# Side-chain replacements in a nanobody designed against SecB

The target is the preprotein translocase subunit SecB from Pseudomonas.

Target sequence: MSTEALAKAIASLKFVDVFITNSTSSLSNDFDPKFDARSERLSFQTKNFVTASAVIEGESEEGVLRMFRVTSELGVRIICKDDVDEGNPDPEVLAQVEATMEADYNIADLSIVEDQEALDAFALKNVSYHVWPYWREYVTSQLMRMNMPKLVLPMLLRATNQDQ

Starting nanobody, numbered sequentially: EVQLVESGGGLVQPGGSLRLSCAASGRTSDIYAYGWFRQAPGQEREFVALIYVKFPYSDYSDSAKGRFTISRDNAKNTVYLQMNSLKPEDTGVYFCAAILPGWGFQYYWGQGTQVTVSS

In silico complex, binder last:
Amino acid sequence: MSTEALAKAIASLKFVDVFITNSTSSLSNDFDPKFDARSERLSFQTKNFVTASAVIEGESEEGVLRMFRVTSELGVRIICKDDVDEGNPDPEVLAQVEATMEADYNIADLSIVEDQEALDAFALKNVSYHVWPYWREYVTSQLMRMNMPKLVLPMLLRATNQDQ
Amino acid sequence: EVQLVESGGGLVQPGGSLRLSCAASGRTSDIYAYGWFRQAPGQEREFVALIYVKFPYSDYSDSAKGRFTISRDNAKNTVYLQMNSLKPEDTGVYFCAAILPGWGFQYYWGQGTQVTVSS
């Protein structure tokens, strides 16, 4: 456990923003949220993975600017609760939202750039907490635009993610 | 589908060392991370160590940190757990896991290898 490495990264990396580089939203042609009886029995599955990180360099009049950028792949797919209850490994997907989200951090202590263990610990353990509120909002708005019932994703406190 | 086969378990005295191996086969290109877990009789399976495929980063449980090292040989699709300074409380069945990205984490498990630490 690299608790010291994570603490160093938290002290050195200051959250700036989250933005999307790619996204898709789709509603199945075979599903009408207003009239399909399955709208009363919806469930969902999620994905949330860090796939990359990088130190990004740029120039300014005051010298080299460095940021730490972490890439996450996020998704939610909406399925019928009956498929979950029956353990169907290939459920019909009624609606789906996916995005590639980038989280940017200013680097307050440049020594962190040479500490790959600290950077990886931060990316893999901490960044999802900063991205999740942006993801929850995005999913909510996209599902509403597809005429889906309101869906409230849980907070990112999930012992069960590790049990799957 | 991923298949995992563990080996290298055995009986060792306290303070000794063992090296576990886990050979992965099947659809291994999508694996996000590999892990080692262990289970003593009458207890729940517990996390020991994790290594990510795309990040040069490994994580350990508190009991393993400083004594155990997880490593990987990409060319052989094999994951290792070097266990040093073994203690009787390390006794149990050690399972290799492959963790795939997807809709919910998908775990594939080996059948396990027995490690027994006693004098």
């Amino acid at each position: 456990m690299s608790t010291e490495a994570l603490a160093k990264a938290i002290a050195s990396l200051k959250f700036v923003d989250v933005f999307i580089t790619n996204s898709t939203s789709s509603l199945s042609n075979d599903f009408d949220p207003k009239f399909d009886a399955r709208s009363e029995r919806l469930s969902f599955q999620t994905k949330n993975f860090v796939t990359a990180s990088a130190v990004i360099e740029g120039e300014s009049e005051e010298g080299v600017l460095r940021m730490f950028r972490v890439t996450s792949e996020l998704g939610v797919r909406i399925i019928c609760k009956d498929d979950v209850d029956e353990g169907n490994p290939d459920p019909e997907v009624l609606a789906q939202v996916e995005a590639t989200m980038e989280a940017d951090y200013n680097i307050a202590d440049l020594s962190i750039v040479e500490d790959q263990e600290a950077l990886d610990a931060f990316a893999l353990k901490n960044v999802s907490y900063h991205v999740w509120p942006y993801w929850r909002e995005y999913v909510t708005s996209q599902l509403m635009r597809m005429n889906m019932p309101k869906l409230v994703l849980p907070m990112l406190l999930r012992a069960t993610n590790q049990d799957q | 589908e991923v298949q995992l086969v563990e080996s290298g378990g055995g009986l060792v005295q306290p303070g000794g060392s063992l090296r576990l191996s886990c050979a992965a086969s099947g659809r291994t290109s999508d694996i996000y991370a590999y892990g080692w877990f262990r289970q003593a009789p009458g207890q729940e399976r517990e996390f020991v160590a994790l290594i990510y495929v795309k990040f040069p980063y490994s994580d350990y449980s508190d009991s393993a940190k400083g004594r155990f090292t997880i490593s990987r040989d990409n060319a052989k699709n094999t994951v290792y757990l070097q266990m040093n300074s073994l203690k009787p409380e390390d006794t149990g069945v050690y399972f290799c896991a492959a963790i795939l990205p997807g809709w919910g984490f998908q775990y594939y498990w080996g059948q396990g290898t027995q490690v027994t630490v006693s004098s």

All structures and binding outcomes here come from computation, and none from experiment.

## CDR3, CDR1 and their target contacts

The first candidate carries Tyr107Gly in CDR3, where the tyrosine rests against target Gln164. The replacement makes predicted binding essentially no different. Glycine holds no lasting contact, and binder Phe105 loses its packing with target Phe49. The ring at 107 appears dispensable, and the starting sequence remains the working design.

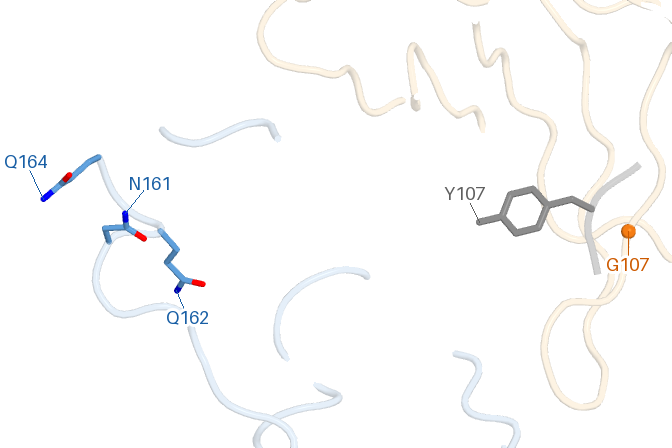
Tyr107Gly near target Asn161, Gln162 and Gln164, with the old side chain in gray, the new residue in orange and target residues in blue. Each close-up shows one of several predicted models, with close polar atoms joined by dashes; the discussion ignores those that don't recur across predictions.

Tyr32Lys/Phe105Tyr alters two rings that lie against target Phe49; Tyr32, in CDR1, also hydrogen-bonds to the backbone of target Val50. It would seem that the pair leaves predicted affinity far lower. The model cannot place the nanobody reliably. A flexible, charged lysine may be a poor substitute for a ring beside Phe49, but this candidate alone cannot separate the replacements.

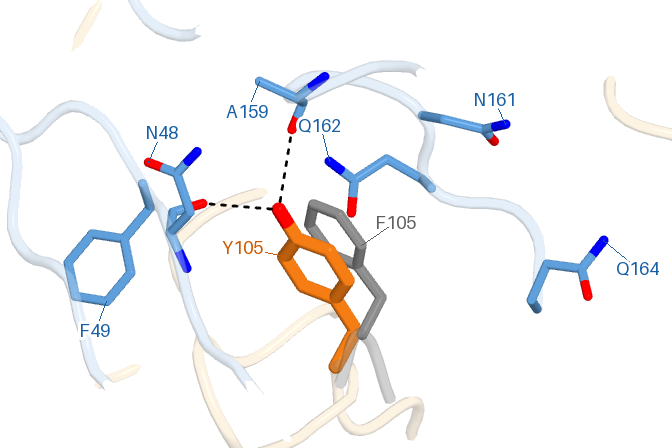
Phe105Tyr with target Asn48, Phe49 and nearby residues.

Trp103Ser/Phe105Thr changes the same CDR3 phenylalanine along with Trp103, which spreads over target strand residues Gln45, Thr46, Lys47, Gly75, Val76, Arg77, Gln96 and Glu98. This variant is predicted to bind the target much worse. No dependable bound arrangement emerges, plausibly because two small polar side chains cannot cover the surface that the rings bury.

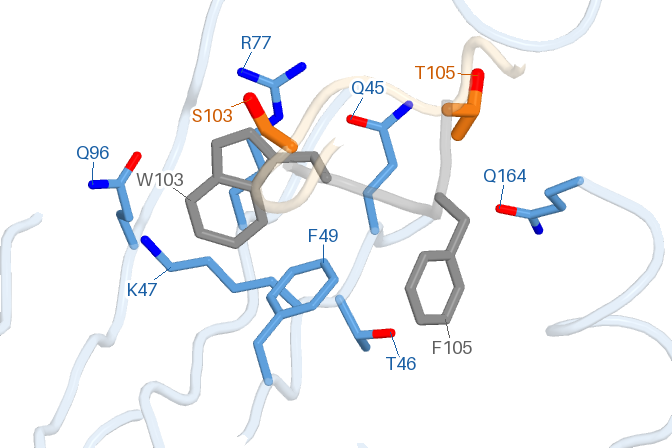
Trp103Ser/Phe105Thr overlaid on the working design's pose, near target Gln45, Lys47, Phe49 and Arg77.

Tyr107Phe removes only the hydroxyl from the ring beside target Gln164. The change does not appreciably alter the nanobody's computed affinity. Phenylalanine merely grazes Gln164, which agrees with the glycine result in suggesting that this contact contributes little.

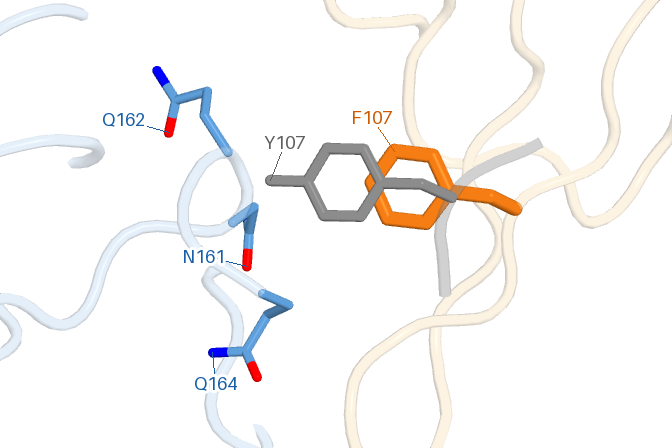
Tyr107Phe beside target Asn161, Gln162 and Gln164.

Trp103Leu/Gly104Glu replaces the tryptophan lying across the target strands and the adjacent glycine, whose backbone hydrogen-bonds to that of target Thr46. The predicted verdict on binding: greatly worsened. Leucine reaches only target Arg77, and glutamate finds no stable partner. Leucine probably lacks the breadth of the indole ring, while glutamate may disturb a backbone shape that glycine allows; either could account for the loss.

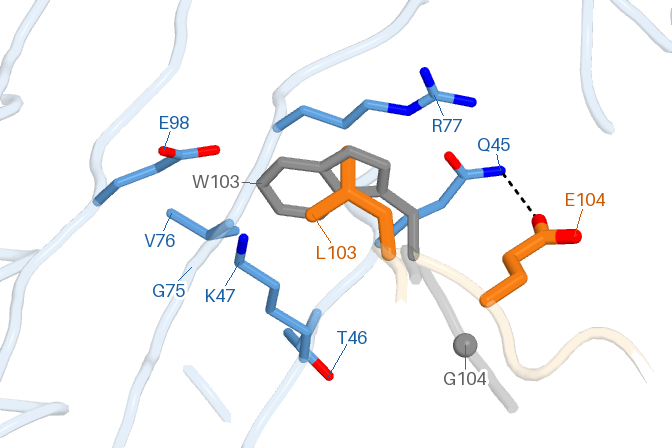
Trp103Leu/Gly104Glu with target strand residues including Thr46, Lys47, Arg77 and Glu98.

## The helical face and the Phe49 patch

Tyr57Gly removes a CDR2 side chain that lies along target helix residues Glu117, Asp120, Ala121, Leu124 and Lys125 and hydrogen-bonds to the last of these. The candidate is expected to be a poorer binder than the working design. Glycine only brushes target Met1 and Asp120, and binder Phe55 loses its contact with Asp120. New packing between binder Leu50 and target Ala159 apparently cannot make up for the uncovered helix.

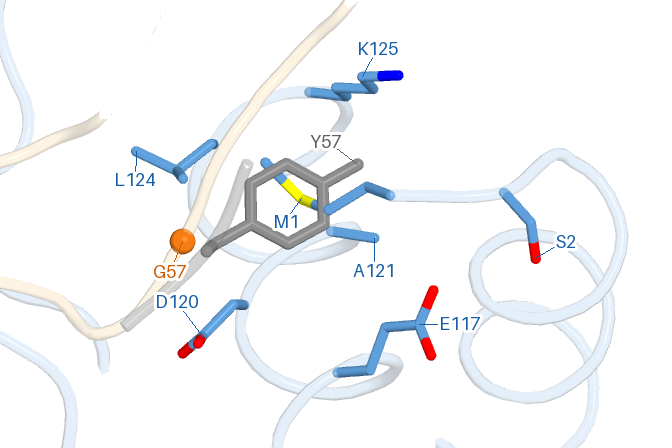
Tyr57Gly with target residues including Met1, Asp120, Leu124 and Lys125.

Tyr32Leu/Asp59Gln changes the CDR1 tyrosine that engages target Phe49 and Val50, together with a CDR2 aspartate that forms a salt bridge with target Lys125. The pair makes modelled binding much weaker, and the nanobody's placement becomes uncertain. Leucine has no hydroxyl to offer the Val50 backbone, and glutamine has no charge to pair with lysine. Both losses may matter, in unknown proportion.

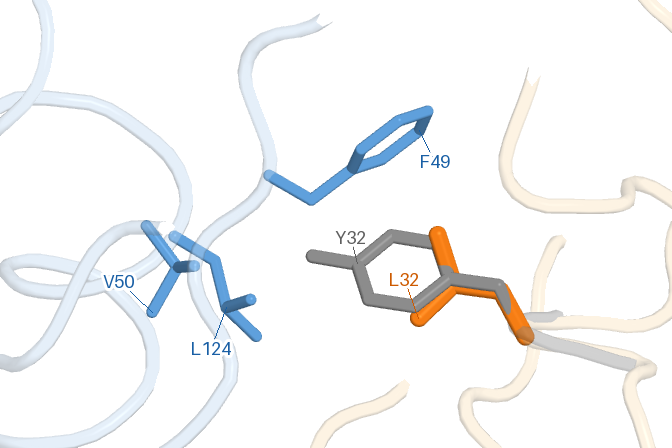
Tyr32Leu overlaid on the working design's pose, with target Phe49, Val50 and Leu124.

Phe105Tyr, now on its own, adds a hydroxyl to the CDR3 ring against target Phe49. It appears to leave predicted affinity about where it was. Tyrosine keeps that packing, so either ring seems to serve. By inference, the earlier loss with Tyr32Lys/Phe105Tyr stems mainly from the lysine.

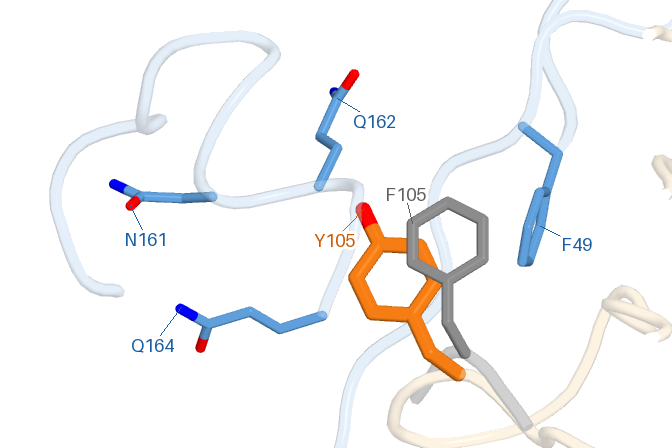
Phe105Tyr with target Phe49, Asn161, Gln162 and Gln164.

Tyr52Val shortens a CDR2 side chain that touches target Leu124. In the prediction, this variant binds the target worse. Valine still meets Leu124, so the contacts do not explain the decline. The larger ring may bury more surface or support neighbouring binder residues.

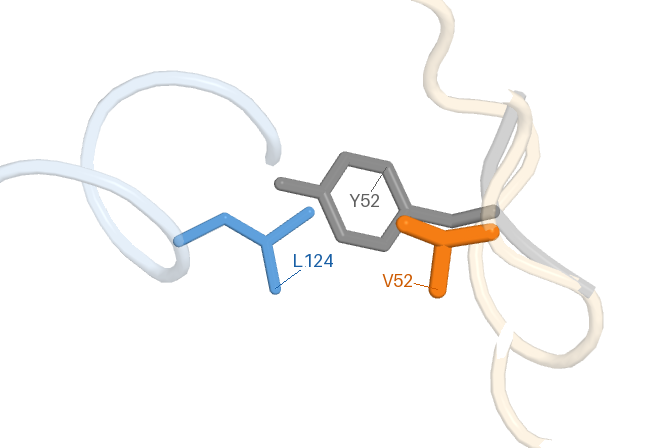
Tyr52Val beside target Leu124.

Tyr52Leu/Tyr57Ile puts aliphatic side chains in place of both tyrosines, one on target Leu124 and the other along the helix from Glu117 to Lys125. The change sharply decreases the nanobody's predicted affinity. There is no trustworthy complex from which to read contacts. Hydrophobicity alone seems insufficient here, and the flat shape or reach of at least one ring probably matters.

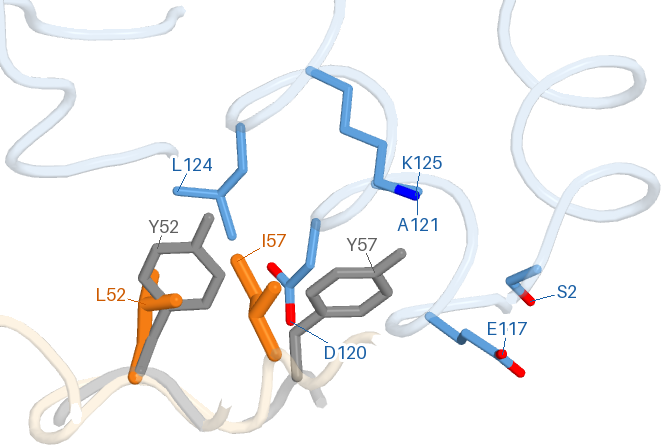
Tyr52Leu/Tyr57Ile overlaid on the working design's pose, near target Asp120, Ala121, Leu124 and Lys125.

Phe105Trp/Gln106Lys enlarges the CDR3 ring on target Phe49 and replaces a glutamine that has no persistent target contact. The computed verdict on binding: improved, and the candidate becomes the working design. Tryptophan still sits against Phe49, while lysine gains no steady partner, so the contacts reveal no clear cause. The broader ring may cover Phe49 more fully, but an indirect contribution from lysine cannot be excluded.

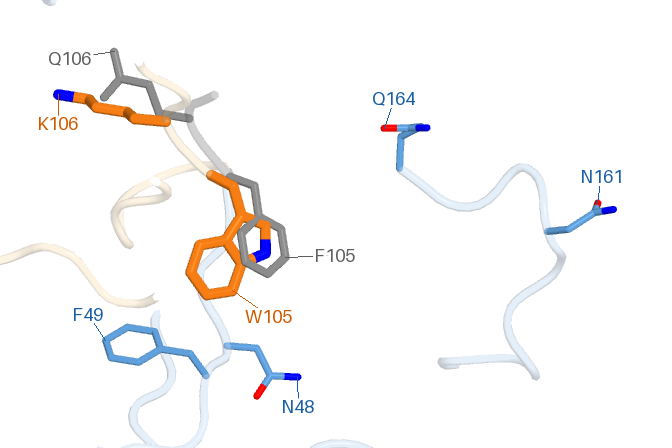
Phe105Trp/Gln106Lys with target Asn48, Phe49, Asn161 and Gln164.

Tyr57Arg/Pro101Trp replaces the tyrosine along the target helix and a CDR3 proline that touches target Phe49. The candidate is predicted to be a far poorer binder than the working design. Its position on the target is unresolved. Arginine might pack less well than a ring despite the acidic residues nearby, and tryptophan might crowd Phe49 or reshape the loop that proline stiffens.

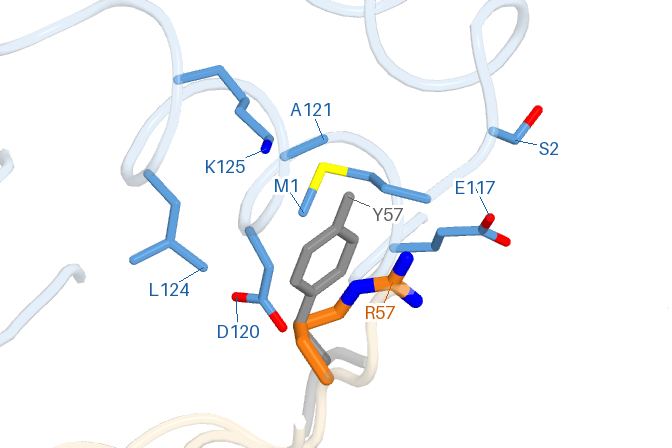
Tyr57Arg with target residues including Glu117, Asp120, Leu124 and Lys125.

## CDR2 around target Asp120

Pro56Val replaces a CDR2 proline that only skims target Gln116 and Asp120. It makes predicted binding stronger and joins Phe105Trp/Gln106Lys in the working design. Valine settles against Gln116 and its backbone hydrogen-bonds to Asp120, although binder Tyr57 no longer packs against that aspartate. Proline lacks a backbone amide hydrogen, so the gain plausibly comes from providing a donor for the carboxylate, along with the added packing.

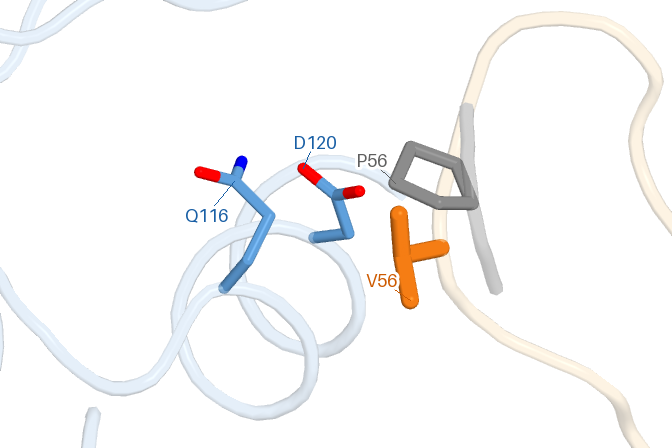
Pro56Val beside target Gln116 and Asp120.

Phe55Arg changes the neighbouring ring, which bridges target strand residues Val50, Thr51 and Ala52 and helix residues Asp120 and Leu124. It would seem to leave computed affinity lower. Arginine retains only Asp120, while binder Tyr57 picks up contacts with target Ser2 and Asp120. The largely nonpolar surface between strand and helix probably suits a phenyl ring better than a charged group.

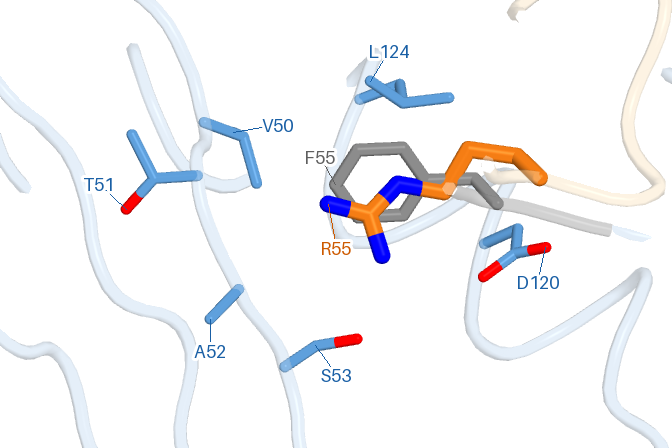
Phe55Arg with target Val50 through Ser53, Asp120 and Leu124.

Tyr57Phe/Leu100Val removes the hydroxyl from the ring now resting on target Ala121, Leu124 and Lys125, and shortens a CDR3 leucine with no lasting target contact. Predicted binding is on par with the working design, which is retained. Phenylalanine keeps those helix contacts and adds target Ser2, while valine remains unengaged. Set beside Tyr57Gly, this suggests that the ring matters more than its hydroxyl.

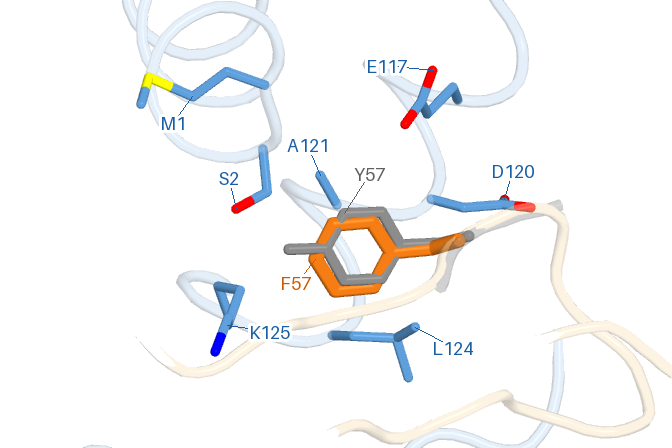
Tyr57Phe with target residues including Ser2, Ala121, Leu124 and Lys125.

Phe55Ile/Trp105Tyr alters the ring bridging the target's strand and helix as well as the ring on target Phe49. This variant is modelled to bind the target far worse, with no reliable docking geometry. Branched isoleucine may fail to span the gap, and tyrosine may give up any advantage of tryptophan. The earlier tolerance of Tyr105 casts more suspicion on Ile55, though it is not tested alone.

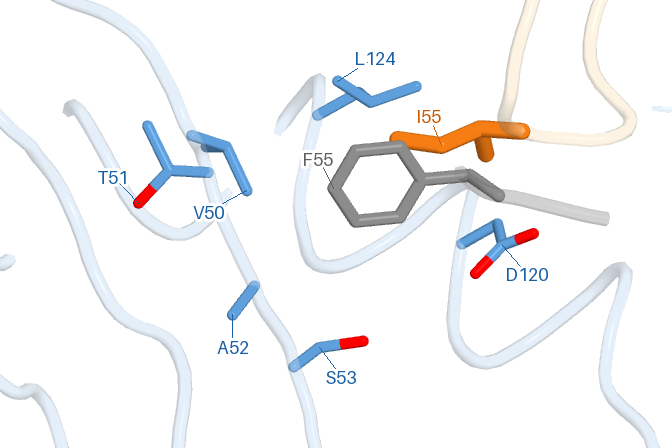
Phe55Ile with target Val50 through Ser53, Asp120 and Leu124.

## The whole interface

The best design overall carries Pro56Val/Phe105Trp/Gln106Lys. It is predicted to bind far better than the starting nanobody, and its interface is modelled with confidence.

Final sequence: EVQLVESGGGLVQPGGSLRLSCAASGRTSDIYAYGWFRQAPGQEREFVALIYVKFVYSDYSDSAKGRFTISRDNAKNTVYLQMNSLKPEDTGVYFCAAILPGWGWKYYWGQGTQVTVSS

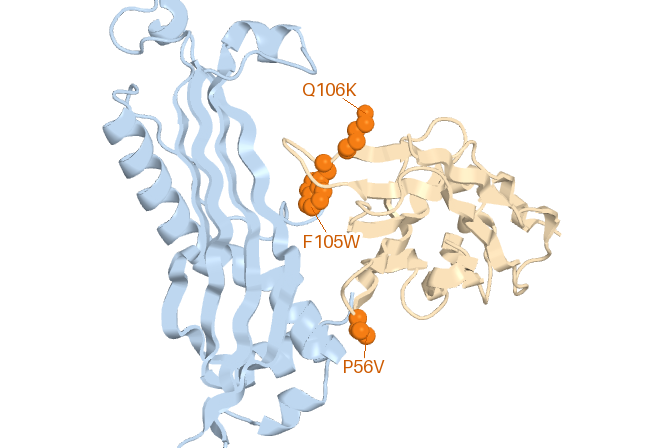
The final complex, with SecB in pale blue, the nanobody in pale orange and the Pro56Val/Phe105Trp/Gln106Lys side chains as orange spheres.

The predictions favor a binder that covers both the strands and the helical face of SecB with aromatic side chains. On the strands, they favor a broad tryptophan at binder position 103. Around target Phe49, they favor binder Tyr32 with its hydrogen bond to the target backbone, Pro101, and a ring at 105, best as tryptophan accompanied by Lys106.

Toward the helix, they favor binder Phe55 as a bridge from the strand, Tyr52 against target Leu124, and tyrosine or phenylalanine at 57. Position 56 appears to benefit from a residue such as valine, whose backbone can donate a hydrogen bond to target Asp120. Binder Asp59 supplies a charge partner for target Lys125, although its value, like that of Pro101 and Gly104, is never isolated.

Binder position 107 looks permissive, as does a conservative change at 100. The predictions argue against trading the rings at 32, 52, 55, 57 and 103 for small, aliphatic or charged side chains, including arginine at 55 or 57, where acidic target residues might seem to invite it.